# Affinity Maturation of a Minibinder Against a Bacterial DUF3830 Family Protein

The target is a DUF3830 family protein from Bacteria; the sequence shown may be one domain of it.

Target sequence: MSVTRRKIKLTYVNTGESVIAEMLDDEAPNVCKHIWENLPIEGKTIHGMYSGAEVFVMLDNPQPMPAENMAQLPLPGELLFFYDGSSGVAGAKKPVAELVLVYGRGVVLRAHEGVPTHCSLFARIPGDWKYDWVDFAKACRRSRWEGPQVLRVERAD

Starting binder sequence: MSEPQRIHAVLKKNLRIIAEEYPGDLTEEQKEVVARAQEAAAKKKDKVDEHAERIKAAHALAYQVYEGLAKHRDVSLEKLEKVLSELQ

Predicted starting complex, target first:
Amino acid sequence: MSVTRRKIKLTYVNTGESVIAEMLDDEAPNVCKHIWENLPIEGKTIHGMYSGAEVFVMLDNPQPMPAENMAQLPLPGELLFFYDGSSGVAGAKKPVAELVLVYGRGVVLRAHEGVPTHCSLFARIPGDWKYDWVDFAKACRRSRWEGPQVLRVERAD
Amino acid sequence: MSEPQRIHAVLKKNLRIIAEEYPGDLTEEQKEVVARAQEAAAKKKDKVDEHAERIKAAHALAYQVYEGLAKHRDVSLEKLEKVLSELQ
């Protein structure tokens, strides 16, 4: 029996760029289960102000998750889950949760006012952002300079 | 289209999103600031390259407002208003 990972598809709905990512169920089991059970997710992208090549979508029903596979310095192609239950780290008036996507090098995950933070790494886009999913990476960058993009995340297995 | 022209289009789009998708999160005074910002941005359509630095600054500030509203933060429009008033 081969070992397989569940797959998700990320698509920029209006322009068509898409990638497949692999869920890291063995490393972030509760986060992966939570995300999978709430797919599809569709939202407008927001580009990180302080963190580098990072985009995120806000999740509709923020729920706390155990800290699993935490990272502060993610690599290109990594997807992460952020949650703050209004402790003030996010600067929000109510609980927030984010699906975070890293599409380039040099990212430091940051919360409100640029303070470094950690997120649960739960999925990965295979390949190299500069060669294998260049168009998708460029689509992520459009959020900064061309306005919000509509990103859809759905089961692909 | 030049980079300042592209940024100007995004500025107008983000101001529209702020006004149309988040009106319940703005005070009446803030709504008036957004409306004046939209008017100021629209008036500079033919002079975007001449005002490139101010348009870039306004874009960054409008984006901060959009991000703050999307993340359920209190936002301040003081800096955006100042930069956009200098475009008029």

Every structure and every effect on binding described here was computed, not measured.

1. The first round tested K71G. K71 sits in the binder's third helix, where its side chain lay against the target's F56 and M58 and formed a salt bridge with the target's E98. The mutation removes that side chain entirely. In silico, K71G should lower affinity for the target, so the starting design stayed as the reference. The model could not place the variant reliably on the target, which leaves no new contacts to read. A likely reason is that glycine offers neither a positive charge for E98 nor any bulk to cover F56 and M58. Glycine also tends to loosen a helix.

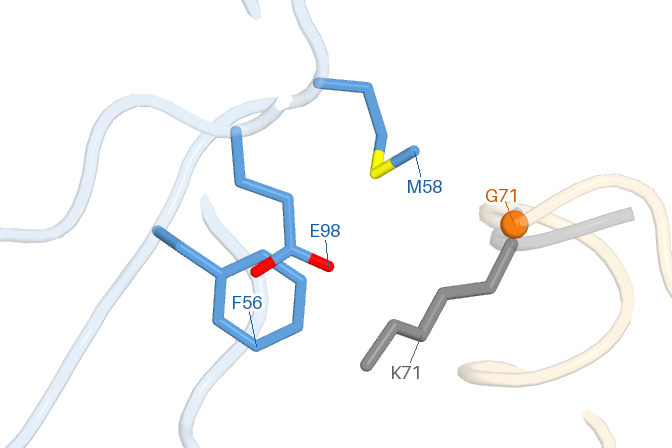
Close-up of K71G near the target's F56, M58 and E98, with the old side chain in gray, the new one in orange and the target's residues in blue. Here and below, any dashes link polar atoms that lie close in one sampled model; the discussion ignores those that don't recur across predictions.

2. The next round tested I7L, in the binder's first helix. I7 rested against the target's W145, a large aromatic residue. Leucine has the same number of carbon atoms as isoleucine, branched at a different point. Following I7L, the target was predicted to be bound about as well as by the reference, which therefore stayed unchanged. L7 still rested against W145 in the model. The two side chains are similar in size and equally greasy, which probably explains why the exchange made so little difference.

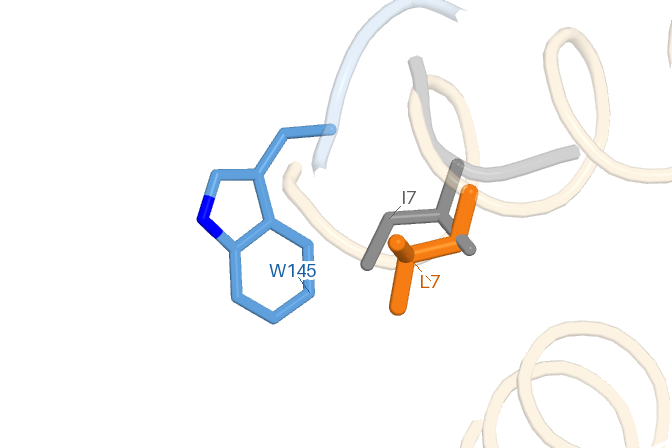
Close-up of I7L beside the target's W145.

3. This round tested A60D, in the third helix. A60 made only slight contact with the target's M49. The mutation replaces a small, neutral side chain with a negatively charged one. Binding with A60D was predicted to improve, and the variant became the new reference. D60 formed a salt bridge with the target's R144, and this pairing of opposite charges is the likeliest reason for the gain. The surroundings shifted too: the binder's K56 now lay against W145, H59 lay against R144, and the side chain of Y63 bonded to the backbone of S143. The binder's Y66 lost its contact with the target's P148. These changes may have contributed, and the model does not separate their effects.

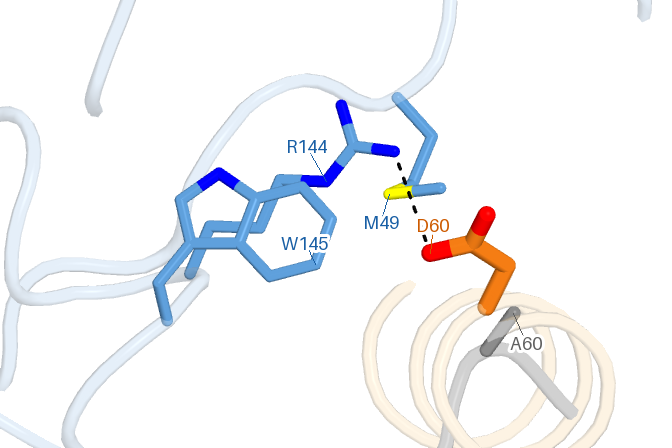
Close-up of A60D near the target's M49, R144 and W145.

4. With A60D in place, the next round tested H72Q. H72 lies in the loop after the third helix. Its backbone was hydrogen-bonded to the backbone of the target's K93, while its side chain lay against K94 and V96. If H72Q were made, binding of this binder to the target would probably be badly compromised, so the reference was kept. No trustworthy pose came out of the model for Q72. Glutamine is polar and can form hydrogen bonds, but it lacks histidine's flat aromatic ring, and losing that ring may have cost the contact with K94 and V96.

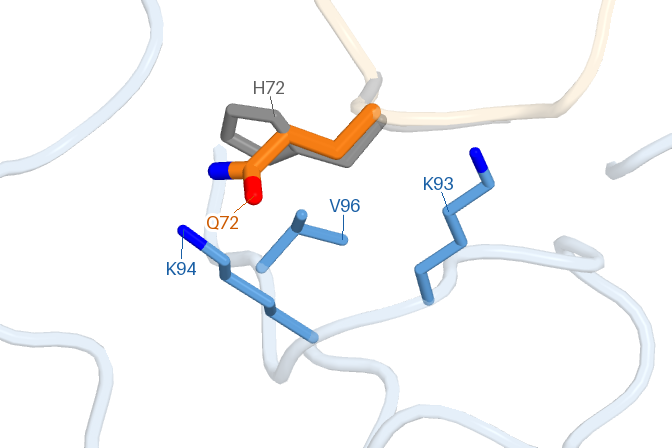
Close-up of H72Q near the target's K93, K94 and V96.

5. This round returned to position 7 with I7F. In the reference, I7 still rested against the target's W145. Phenylalanine is also hydrophobic, but it is larger than isoleucine and carries a rigid ring. In silico, I7F should lower affinity for the target by a large margin, and the reference did not change. The variant's position on the target could not be modelled with confidence. Since leucine was tolerated here, greasiness alone does not seem to be enough. The extra bulk of the ring is the probable problem.

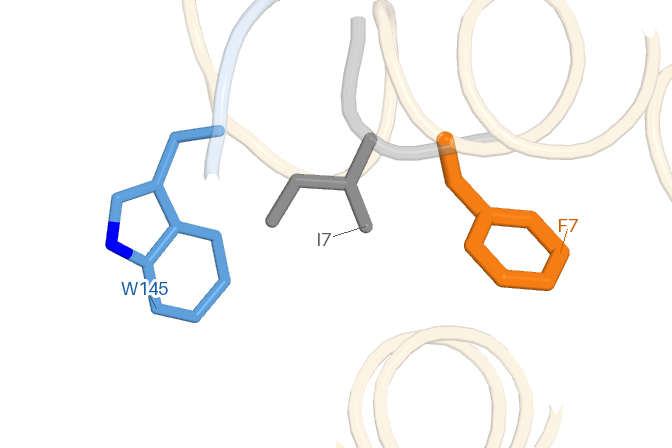
Close-up of I7F, laid onto the earlier design's pose, beside the target's W145.

6. The next round tested E21Q, in the first helix. E21 formed a salt bridge with the target's K44. Glutamine is nearly the same size and shape as glutamate but carries no charge. Following E21Q, the target was predicted to be bound much worse than by the reference, which was retained. The model again gave no dependable pose. Because the two side chains differ so little in size, the lost negative charge opposite K44 is the natural suspect.

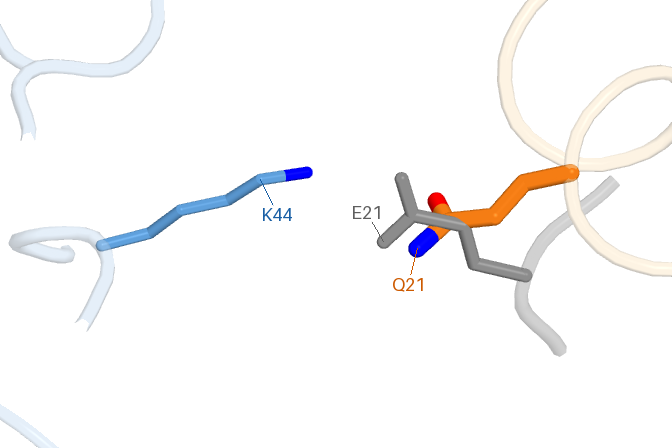
Close-up of E21Q, laid onto the earlier design's pose, near the target's K44.

7. This round tested A70I, in the third helix. A70 only grazed the target's I46 and M58, both hydrophobic. Isoleucine would put a much larger hydrophobic side chain in the same place. Binding with A70I was predicted to worsen, so the mutation was not carried forward. The model did not settle on a reliable arrangement of the complex. The neighborhood is greasy enough for isoleucine, so a lack of room is the more plausible explanation.

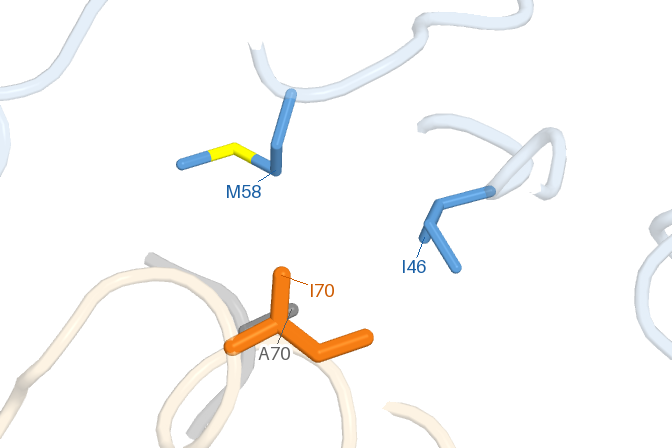
Close-up of A70I near the target's I46 and M58.

8. Position 71 came up again with K71R. In the reference, K71 lay against the target's F56 and kept its salt bridge with E98. Arginine preserves the positive charge on a larger, flatter end group. If K71R were made, binding of this binder to the target would probably be improved, and the mutation was carried forward. R71 kept both contacts, with F56 and with E98. Elsewhere, the binder's D25 formed a salt bridge with the target's K93, D60 now touched M49, and Q64 touched Y50. Arginine's broader charged group may suit this spot better than lysine's, though the contacts at position 71 itself look the same and the gains elsewhere may matter as much.

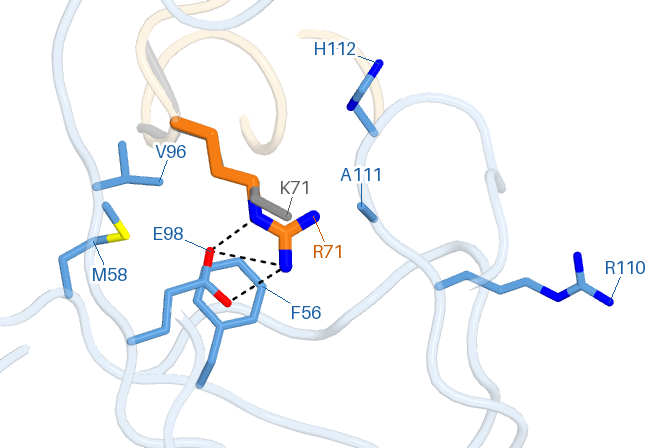
Close-up of K71R near the target's F56, M58, V96, E98, R110, A111 and H112.

9. The next round tested R73N, in the loop after the third helix. R73 lay against the target's G91, A92 and H112 and formed a hydrogen bond with H112. Asparagine is polar too, but shorter and uncharged. In silico, R73N should raise affinity for the target, and the variant became the reference. N73 kept its contact and hydrogen bond with H112 but lost the contacts with G91 and A92. The binder's R71 now also lay against E98, while D74 lost its salt bridge with K93. On contacts alone, the gain is not obvious. One possible reason is that the change removed a positive charge from a region that already holds the target's K93 and K94.

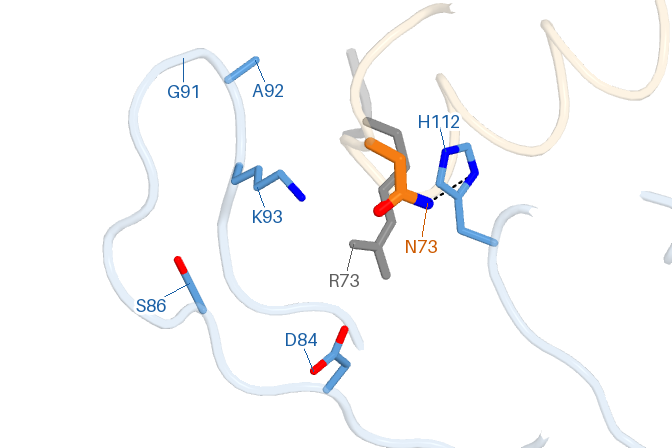
Close-up of R73N near the target's D84, S86, G91, A92, K93 and H112.

10. This round tested E67P, in the middle of the third helix. E67 lay against the target's I46, G48, Y50 and F56, and its side chain formed a hydrogen bond with the backbone of M49. Following E67P, the target was predicted to be bound far worse than by the reference, which stayed as it was. P67 could not be placed with any certainty. Proline cannot make that side-chain hydrogen bond, and it commonly disrupts a helix when placed inside one. Either effect could account for the loss.

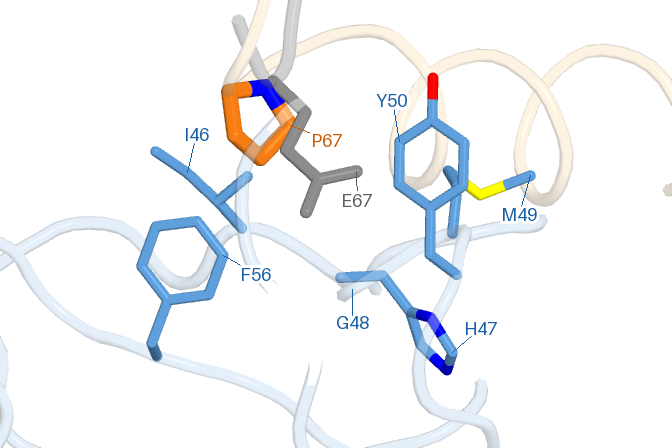
Close-up of E67P, laid onto the earlier design's pose, near the target's I46, H47, G48, M49, Y50 and F56.

11. H72Q was then tested a second time, now alongside A60D, K71R and R73N. In this reference, H72 still lay against the target's K94 and V96. Binding with H72Q was predicted to worsen sharply, and the reference kept its histidine. As before, the model found no credible pose. The same result in two different backgrounds strengthens the inference that glutamine is a poor stand-in for the histidine ring here.

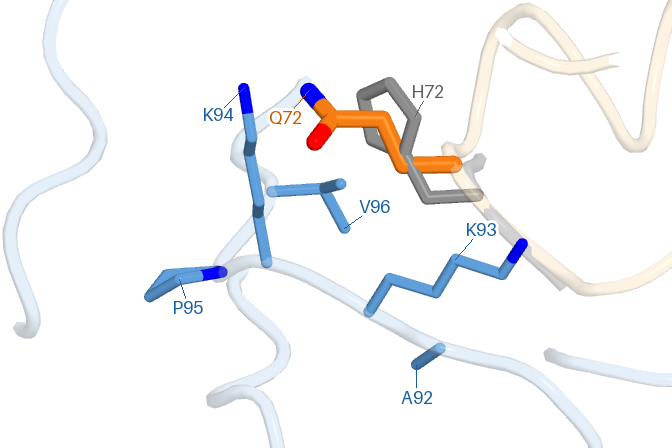
Close-up of H72Q in the later reference, near the target's A92, K93, K94, P95 and V96.

12. The next round tested E86L, in the fourth helix. E86 made no lasting contact with the target. The mutation swaps a charged side chain for a hydrophobic one. If E86L were made, binding of this binder to the target would probably be left much as it was, so the reference did not change. L86 made no lasting contact either. A position this far from the interface has little direct means of affecting binding.

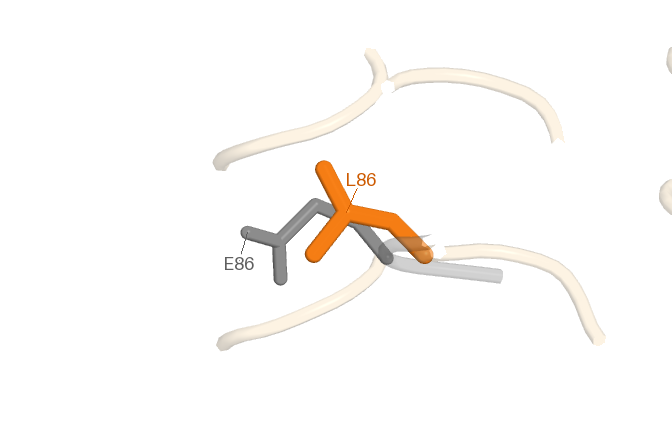
Close-up of E86L, with no target residue close enough to be drawn.

13. This round tested N73Y, at the loop position changed earlier by R73N. N73 touched the target's H112 and was hydrogen-bonded to it. Tyrosine can also form hydrogen bonds, but it is much larger and aromatic. In silico, N73Y should lower affinity for the target considerably, so N73 was retained. The model offered no firm placement for the variant. Tyrosine's bulk is the likeliest fault, since it is uncharged, like asparagine, and still has a polar group to offer H112.

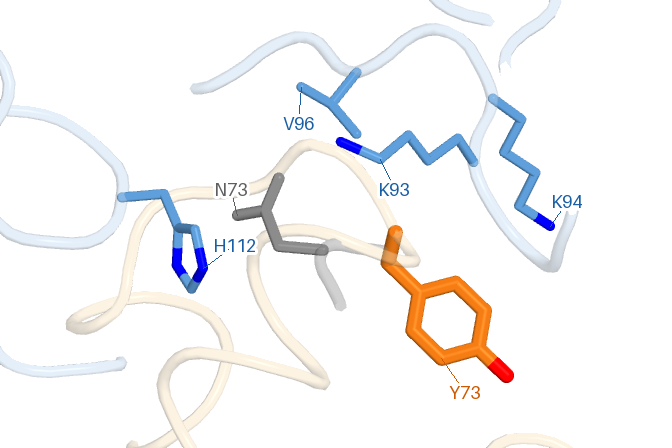
Close-up of N73Y, laid onto the earlier design's pose, near the target's K93, K94, V96 and H112.

14. Position 67 was tested again with E67N. E67 still lay against the target's I46, G48, Y50 and F56, with its side chain bonded to the backbone of M49. Asparagine is shorter and uncharged. Following E67N, the target was predicted to be bound far worse than by the reference, which was kept. The side chain of N67 bonded to the backbone of H47 instead and touched M49. In the first helix, V10 gained contact with W145, I17 gained contact with P148, and the side chain of K13 bonded to the backbone of E146. In the third, K56 lost W145, D60 lost M49, and Y63 lost its bond to the backbone of S143. The shorter side chain probably could not cover the same surface as glutamate.

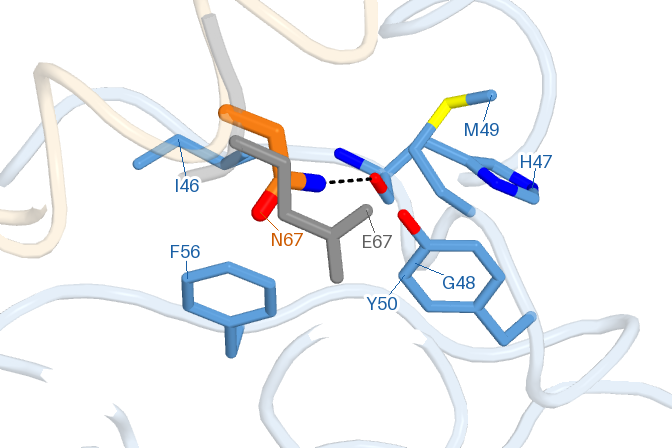
Close-up of E67N near the target's I46, H47, G48, M49, Y50 and F56.

15. The next round tested Q64N, one helical turn before E67. Q64 lay against the target's M49 and Y50. Asparagine carries the same polar group on a side chain one carbon shorter. Binding with Q64N was predicted to worsen greatly, and the reference was unchanged. N64 formed a hydrogen bond with Y50 but no longer lay against M49. V10, I17 and E67 gained contacts with W145, P148 and M49, respectively, while R71 no longer lay against E98 and K79 lost its hydrogen bond with Y50. The missing length is the simplest explanation, and it suggests that one new hydrogen bond did not make up for the lost coverage.

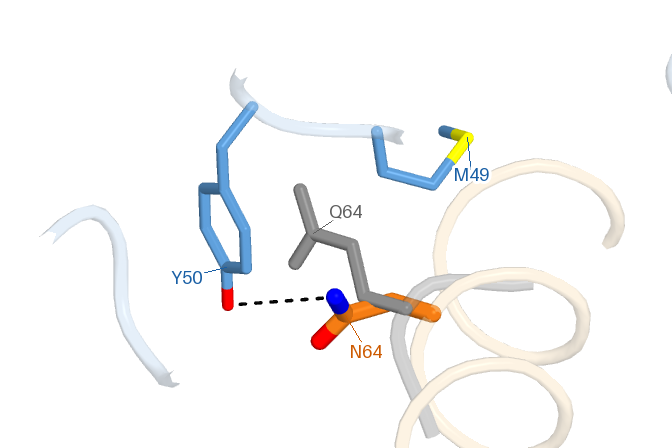
Close-up of Q64N near the target's M49 and Y50.

16. The following round tested K13E, in the first helix. K13 only brushed the target's E146 and P148. The mutation reverses the charge from positive to negative. If K13E were made, binding of this binder to the target would probably be improved, and the mutation was adopted. E13 made no lasting contact with the target, so the contacts do not explain the gain. Simple charge pairing does not either, since a negative side chain would not be expected to favor a site near E146.

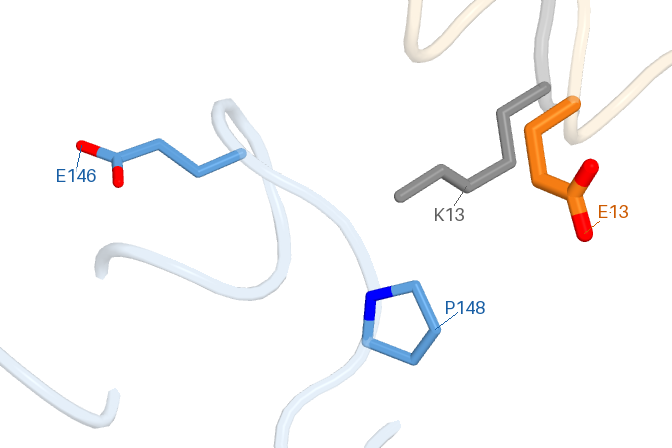
Close-up of K13E near the target's E146 and P148.

That last variant was the best design overall. It carries K13E, A60D, K71R and R73N, and it was predicted to bind far better than the starting design.

Final binder sequence: MSEPQRIHAVLKENLRIIAEEYPGDLTEEQKEVVARAQEAAAKKKDKVDEHAERIKAAHDLAYQVYEGLARHNDVSLEKLEKVLSELQ

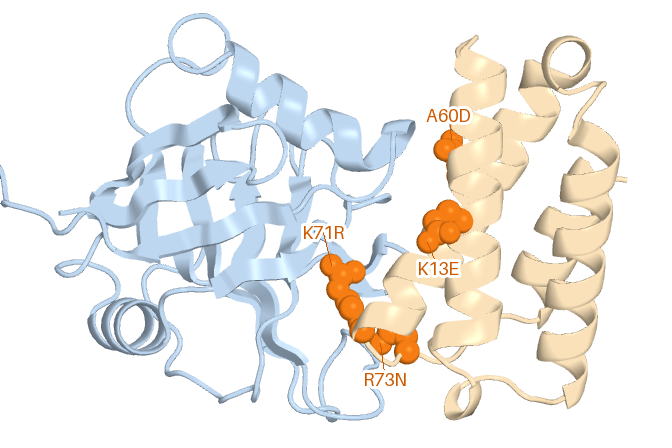
The whole final complex, with the target in pale blue, the binder in pale orange and the side chains that differ from the start shown as orange spheres.

**What this target wants from a binder**

The predictions favor a binder whose third helix carries most of the interface, supported by the loop that follows it and by a hydrophobic patch on the first helix. Along the third helix, they favor an acid at position 60 to meet the target's R144, and a positive charge at 71 to meet E98, with arginine ahead of lysine and glycine a poor choice. Length matters at 64 and 67: glutamine and glutamate were preferred to the shorter asparagine at both, and proline at 67 was also predicted to be costly. Position 70 is best kept small, as isoleucine appeared too large. K56, H59 and Y63 also touch the target in the final model, but they were never varied, so their importance is untested.

In the loop, histidine at 72 was clearly preferred to glutamine beside K94 and V96. Position 73 seems to want a small, polar, uncharged side chain near H112: asparagine was favored over both arginine and tyrosine. On the first helix, position 7 suits a medium-sized aliphatic side chain against W145, either isoleucine or leucine, but not phenylalanine. Glutamate at 21 was strongly preferred to glutamine when it faced K44, although that salt bridge is not among the contacts of the final model. Glutamate at 13 was favored for reasons the contacts do not show, and position 86 appears free to vary, at least between glutamate and leucine.

The main things to avoid are extra bulk where the fit is already close, shortened side chains where reach is needed, and the loss of a charge that faces its opposite on the target.